# Point mutations in a nanobody designed against a Eubacterium Hpt domain

The starting design was a nanobody (VHH) modelled against a largely helical face of an Hpt domain from Eubacterium.

Target sequence: MDSRYGMLKDVGIDIIELTDNMGFDDKMIEYVFKAFLKDENFEKLCKSIECKDYETAFFAAHTLKGVLSNLAIKNLQLICSDIVEKLRHKDYDNIDCEFKEFCNMYNEIRDTIMEVYDE

Starting nanobody: EVQLVESGGGVVQPGGSLRLSCAASGSVSNFIAMAWYRQAPGKQRELVALITFNGITESADSVKGRFTISRVNAKDTVYLQMNSLRPEDTALYYCYMRQYRDSEYRQYWGQGTLVTVSS

Structure prediction before any mutation:
């Protein structure tokens, strides 16, 4: 296994799932993660939660859930999914703790991806 | 279940431009990314550019600034605008889709469209 994949795996990215029966090649994986580093939905989610713009927060979180699912970032995807459901059901008072955990994990994972792929 | 049909290839002089199209039909929901690959004679197929389901793009360094991938959401059509073409861009260009559906990763390839850049 490439040493880069070891670093990604250590922060919760399921590399085996990405390269399942159909397989991602190394270049596809690189480019999909580089595209992820350009995704603005995390920043939109953070700003919208801070401003209590829960409609914008829902759309940002929903899109981000899809991005995380596609990249096999499993534990972050699960937390994001919970946040999406709370926003869908307007359960705004119960988001803050989970959102803080999400942000901490997101930043760690993004920083690792940058270390691996940002030249 | 998904069919990809490329068009727009042809013969062009160095410095010229071409626009490739890829029409996707069938069960195109929940795709992860669409992409263009190319294969020159005697070479391995290489990734040229991709666009994620949420519109973020990435491209090979060899084509950055010259090629632009884009997508028309209403038509499930992906384009590759190729400017400042060079002889080394001569290749068979393939449309590609990676999809997550029915708990499985799936991939689809078009038949290819030939681009020839020569004096």
């Amino acid at each position: 296994m490439d040493s880069r994949y070891g670093m990604l795996k250590d922060v919760g990215i399921d590399i085996i799932e990405l390269t399942d029966n159909m397989g991602f090649d190394d270049k596809m994986i690189e480019y999909v993660f580089k595209a992820f580093l350009k995704d603005e939905n995390f920043e939109k989610l953070c700003k919208s939660i801070e401003c209590k713009d829960y409609e914008t927060a829902f759309f940002a979180a929903h899109t981000l859930k899809g991005v995380l699912s596609n990249l096999a970032i499993k534990n972050l995807q699960l937390i994001c999914s919970d946040i999406v459901e709370k926003l869908r059901h307007k359960d705004y008072d119960n988001i803050d703790c989970e959102f803080k955990e999400f942000c901490n994990m997101y930043n760690e994972i993004r920083d690792t991806i940058m270390e691996v792929y940002d030249e | 279940e998904v069919q990809l049909v490329e068009s727009g290839g042809g013969v062009v002089q160095p410095g010229g431009s071409l626009r490739l199209s890829c029409a996707a039909s069938g069960s195109v929901s929940n795709f992860i990314a669409m992409a263009w690959y190319r294969q020159a004679p005697g070479k391995q197929r290489e990734l040229v550019a991709l666009i994620t389901f949420n519109g973020i793009t990435e491209s090979a360094d060899s084509v950055k600034g010259r090629f632009t991938i884009s997508r028309v959401n209403a038509k499930d059509t992906v384009y590759l605008q190729m400017n400042s073409l060079r002889p080394e861009d001569t290749a068979l260009y393939y449309c590609y889709m990676r999809q997550y559906r029915d708990s499985e990763y799936r991939q689809y390839w078009g038949q290819g469209t030939l681009v020839t850049v020569s004096s």

Residues are numbered sequentially along each chain, not by an antibody scheme. In the binder's CDR2, L50 lay against target Y31 and V32, F53 against G66 and V67, and I56 against A35 and K38. Binder N54 hydrogen-bonded to target D39, while E58 and the T57 backbone engaged target K38. Framework residues Y37 and L47 joined Y96 of CDR3 around target M28. Binder I32, R98 and Y105 met target N70, M22 and D20, respectively.

All structures and effects on binding were computed, not measured, and reflect how a structure prediction model judged each interface. Each mutant was made from the best design so far, the incumbent, and compared with it.

Mutant 1. I32A shortened the CDR1 side chain that rested on target N70. Computed binding went down, and the mutation was dropped. Alanine still reached N70, and binder Y105 traded its contact with target D20 for a hydrogen bond to the S69 backbone. Binder N54 lost touch with target T63. The smaller side chain probably buried less surface.

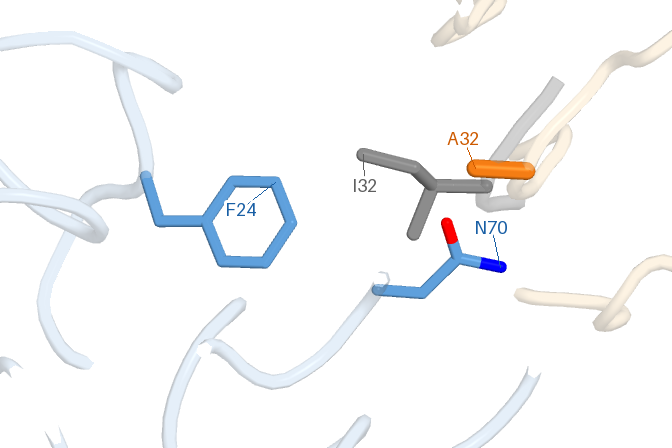
I32A with target F24 and N70; close-ups show the old side chain in gray, the new one in orange and target residues in blue. These views use one predicted model apiece and draw its polar contacts as dashes; the text counts only contacts that most of the models share.

Mutant 2. S59R put a long, positively charged side chain in place of a CDR2 serine that grazed target Y31. Predicted binding was essentially unchanged, and the incumbent stayed. Arginine also only skimmed Y31, apparently finding no partner for its charge, and binder N54 lost its contact with target T63.

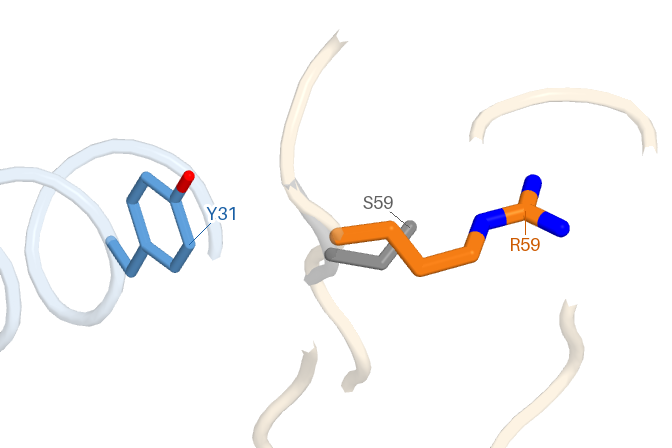
S59R beside target Y31.

Mutant 3. E58Y replaced the CDR2 glutamate that lay along target Y31 and K34 and formed a salt bridge with K38. The mutant was predicted to bind far more weakly and was discarded. It could not be placed reliably on the target. A neutral ring cannot form the salt bridge, and its bulk may also have fitted poorly.

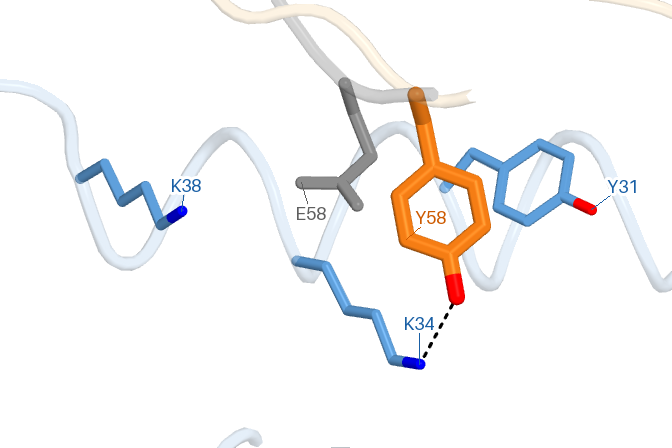
E58Y with target Y31, K34 and K38.

Mutant 4. I32F introduced an aromatic ring where the binder's isoleucine met target N70. It came out about level with the incumbent and was not kept. The ring reached target F24 and V32 as well as N70. Hydrogen bonds formed from the binder's A60 backbone to target Y31 and from binder R98 to the target's M22 backbone, while binder Y105 left target D20. The wider contact brought no predicted advantage.

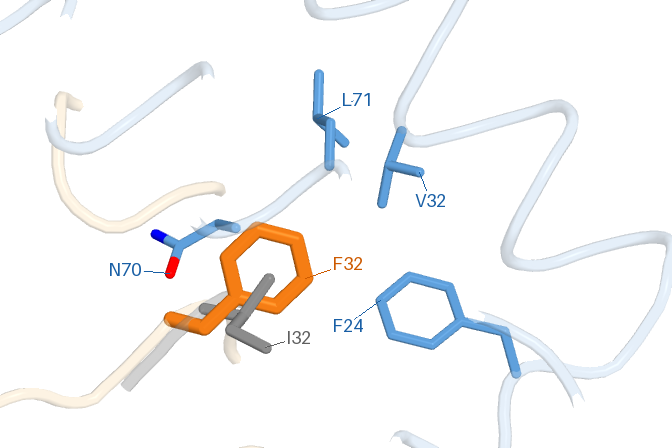
I32F among target F24, V32, N70 and L71.

Mutant 5. I56V trimmed one carbon from the CDR2 side chain lying on target A35 and K38. It was predicted to boost binding, and this mutant became the incumbent. Valine kept both contacts and may have let the loop sit more comfortably against the helix. The changes at binder A60, R98 and Y105 seen with I32F recurred, but they had brought no benefit there and so do not by themselves explain the gain.

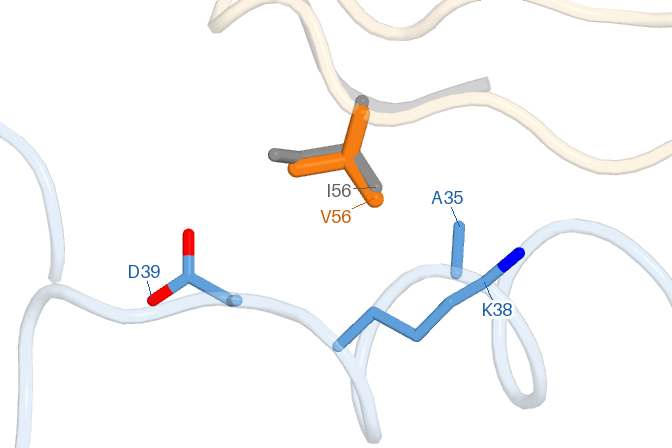
I56V with target A35, K38 and D39.

Mutant 6. T52F enlarged a CDR2 residue that only brushed target A35. Computed binding fell sharply, and threonine was retained. The ring reached target V67 and N70, but binder L50 shifted from target Y31 to M28, binder Y37 lost M28, and the binder's A60 backbone lost its hydrogen bond to Y31. The added bulk probably pushed the nanobody out of its earlier seating.

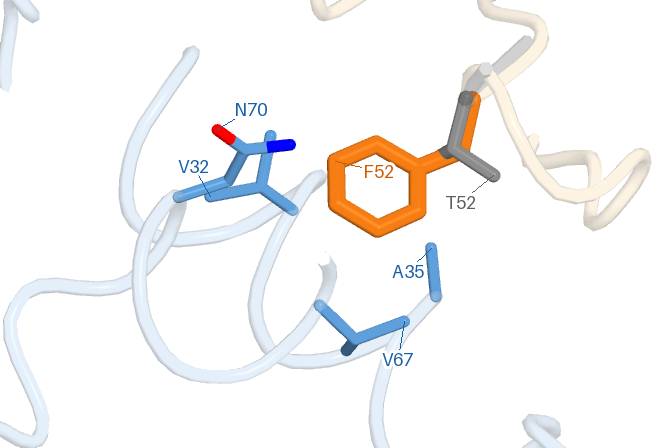
T52F with target V32, A35, V67 and N70.

Mutant 7. V28I lengthened a CDR1 residue that had no consistent contact with the target. It was expected neither to help nor to hurt, and the incumbent stood. Isoleucine likewise stayed clear of the interface, which probably explains the lack of effect.

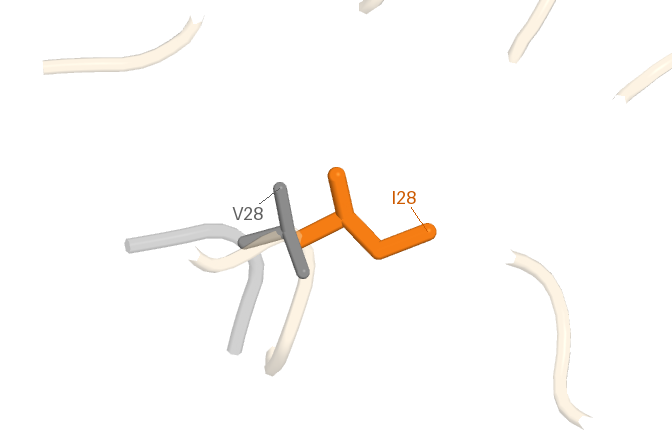
V28I, with no target residue near enough to draw.

Mutant 8. L50F placed a ring at the CDR2 position that, in the incumbent, leaned on target Y31. The mutant came out far behind in the prediction and was rejected. No dependable bound arrangement emerged. Both side chains are hydrophobic, so shape was the likely problem, with too little room against the helix for a rigid ring.

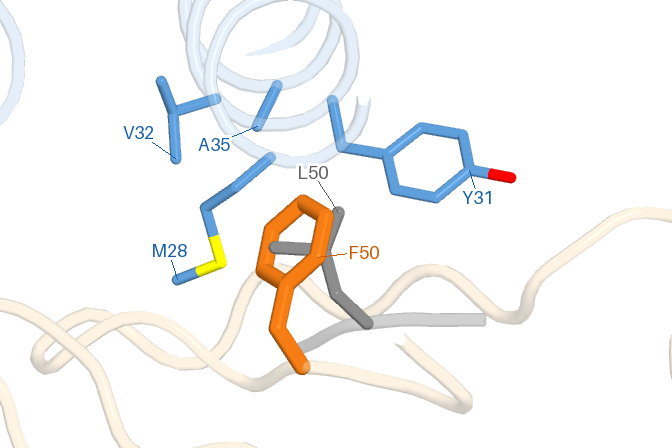
L50F with target M28, Y31, V32 and A35.

Mutant 9. L50Y exchanged the same leucine, next to target Y31, for tyrosine. It was predicted to diminish binding greatly, so leucine remained. Again the model found no convincing placement. The hydroxyl offered no rescue, consistent with aromatic bulk being the obstacle.

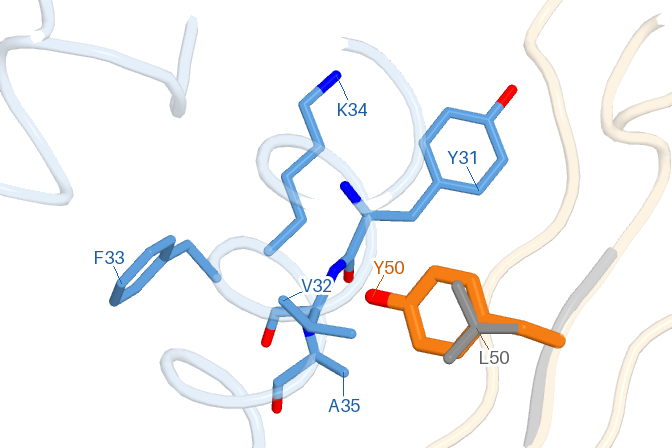
L50Y laid onto the earlier design's pose, with target Y31, V32, F33, K34 and A35.

Mutant 10. T57R altered a CDR2 residue that hydrogen-bonded to target K38 through its backbone. The mutation was expected to hurt and was not adopted. That bond survived and no other contact changed, so the contacts do not explain the loss. Extra positive charge near the target's lysines is one possible cause.

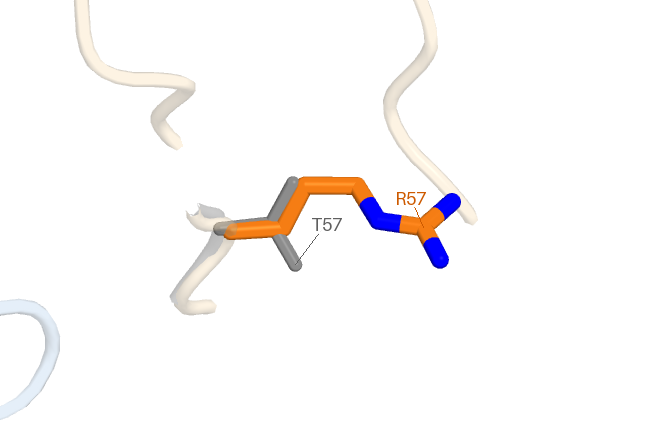
T57R, with no target residue within drawing range.

Mutant 11. T57P put proline at the position whose backbone bonded to target K38. Computed binding held about steady, and the incumbent was kept. The bond persisted, although the one between the binder's A60 backbone and target Y31 was lost. Proline has no backbone NH, which suggests that this position contributed through its carbonyl oxygen.

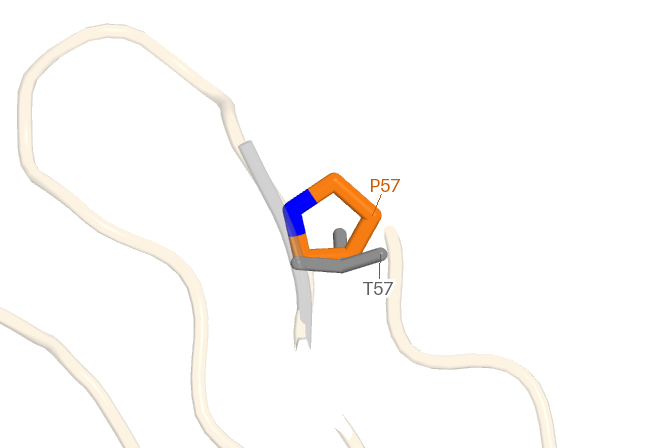
T57P, with no target residue close enough to appear.

Mutant 12. Y100K swapped a CDR3 tyrosine that had no lasting target contact for lysine. The mutant was predicted to bind more tightly and became the incumbent, now carrying I56V and Y100K. Lysine made only glancing contact with target S69, too little to explain the gain. Longer-range attraction to this acidic target may have contributed.

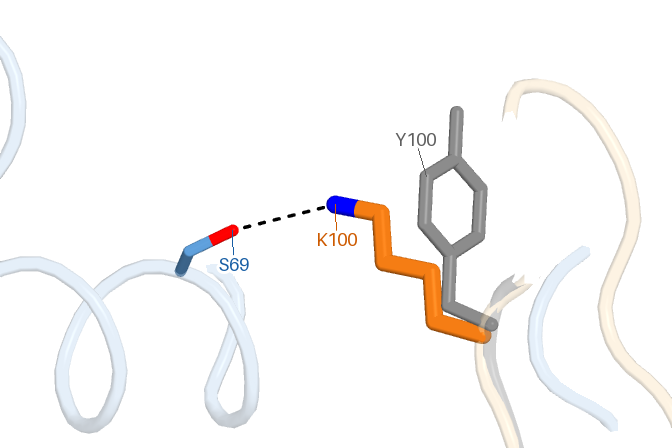
Y100K near target S69.

Mutant 13. I32P introduced proline into CDR1, where the incumbent's isoleucine touched target F24 and N70. Predicted binding dropped steeply, and the mutation was discarded. Proline made no stable target contact, and hydrogen bonds from binder A60 to target Y31 and from binder Y105 to target E17 disappeared. Besides removing packing, proline may have distorted the loop, which would explain why it cost more than alanine had.

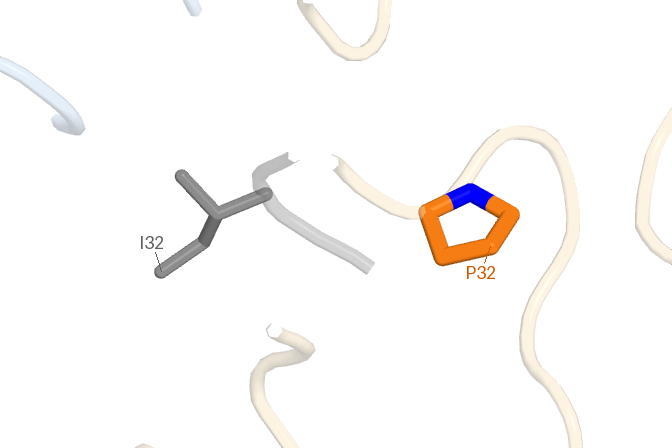
I32P, with the old binder laid onto the new pose and no target residue near enough to draw.

Mutant 14. V56F enlarged the CDR2 valine that sat on target A35 and K38. It was expected to hurt badly, and valine stayed. The ring kept both contacts and added target D39. Binder L50 gained target V32 and binder F53 gained N70, while binder N54 lost target T63. With valine ahead of isoleucine and far ahead of phenylalanine, this site appeared to favor a compact side chain.

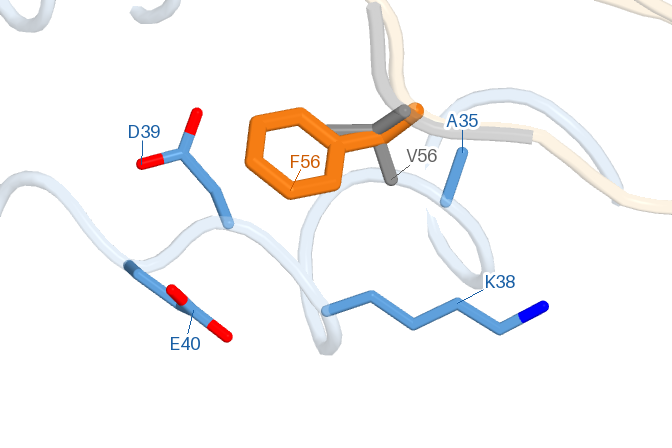
V56F with target A35, K38, D39 and E40.

Mutant 15. S103D added a negative charge at a CDR3 position with no regular partner on the target. The prediction hardly moved, and the mutation was not carried forward. Aspartate found no partner either and presumably faced solvent.

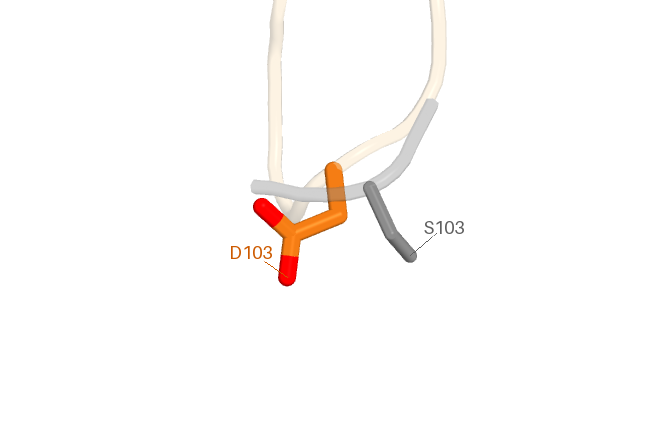
S103D, with no target residue close enough to show.

Mutant 16. A33V added two methyl groups to a CDR1 alanine that made no sustained target contact. Computed binding went up, and A33V joined I56V and Y100K in the incumbent. Valine settled against target F24 and M28, probably filling a hydrophobic gap. Binder L50 gained target V32, binder R98 added a hydrogen bond to the target's N21 backbone, and binder A60 exchanged its hydrogen bond to target Y31 for packing.

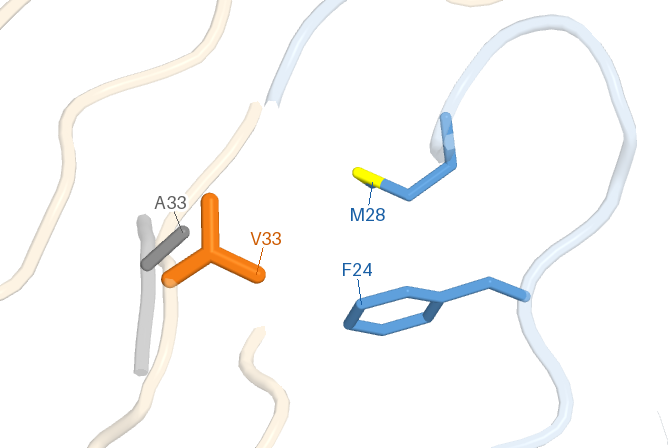
A33V with target F24 and M28.

Mutant 17. V33E put a carboxylate where the binder's valine met target F24 and M28. The mutant was predicted to bind much more weakly and was set aside. It had no well-defined position on the target. Burying a charge against these nonpolar side chains would probably strip away its water without supplying a partner.

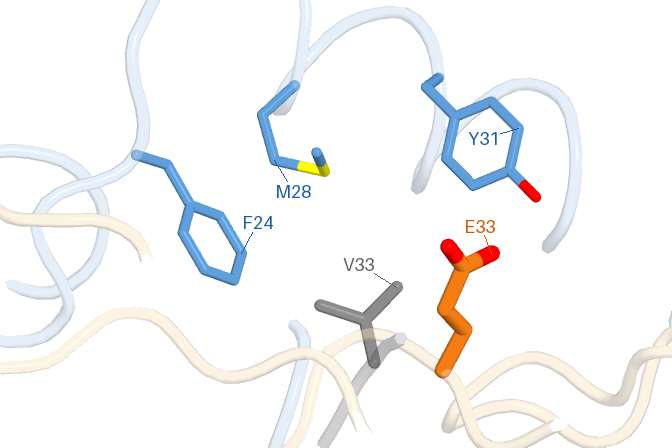
V33E with target F24, M28 and Y31.

Mutant 18. L50Y was made in the current incumbent, whose leucine touched both target Y31 and V32. It came out far behind in the prediction, leaving the incumbent in place. Once more no reliable complex was obtained, suggesting that the intervening mutations had made no room for a ring.

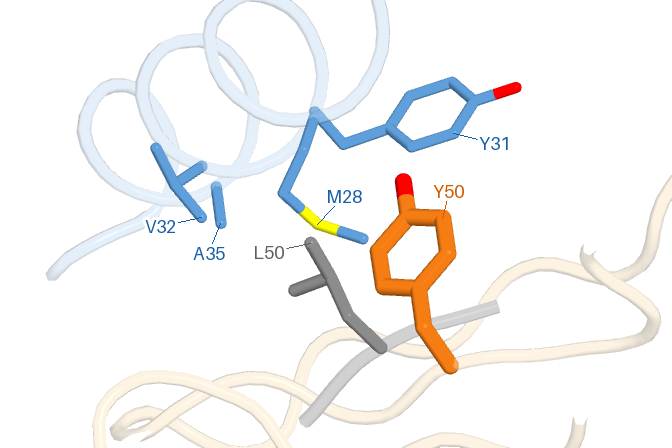
L50Y with target M28, Y31, V32 and A35.

The best design overall carried A33V, I56V and Y100K. It was predicted to bind far more tightly than the starting nanobody, and its interface was modelled with confidence.

Final nanobody: EVQLVESGGGVVQPGGSLRLSCAASGSVSNFIVMAWYRQAPGKQRELVALITFNGVTESADSVKGRFTISRVNAKDTVYLQMNSLRPEDTALYYCYMRQKRDSEYRQYWGQGTLVTVSS

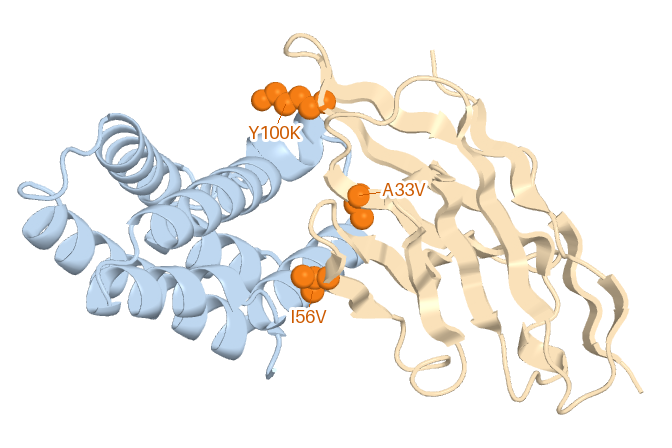
The final complex, with the target in pale blue, the binder in pale orange and side chains that differ from the start as orange spheres.

The predictions favored a binder that covers the target's hydrophobic patch of F24, M28, Y31, V32 and A35 with modest aliphatic side chains: valine at binder position 33, leucine at 50 and valine at 56. Binder Y37, L47 and Y96 completed the packing around target M28, and binder F53 covered target G66 and V67, although none of these was varied. At binder position 32, beside target N70, a sizeable hydrophobic residue did best, with isoleucine and phenylalanine about equal.

Around that patch, the favored design paired target K38 with a glutamate at binder position 58 and the backbone of 57. It also kept untested hydrogen bonds from binder N54 to target D39, R98 to the target's N21 and M22 backbone, and Y105 to target E17. Lysine was preferred to tyrosine at binder position 100, for unclear reasons. The predictions argued against aromatic rings at binder positions 50, 52, 56 and 58, glutamate at 33, arginine at 57, and alanine or proline at 32. Added bulk was expected to help only where it appeared to fill an existing gap with matching chemistry.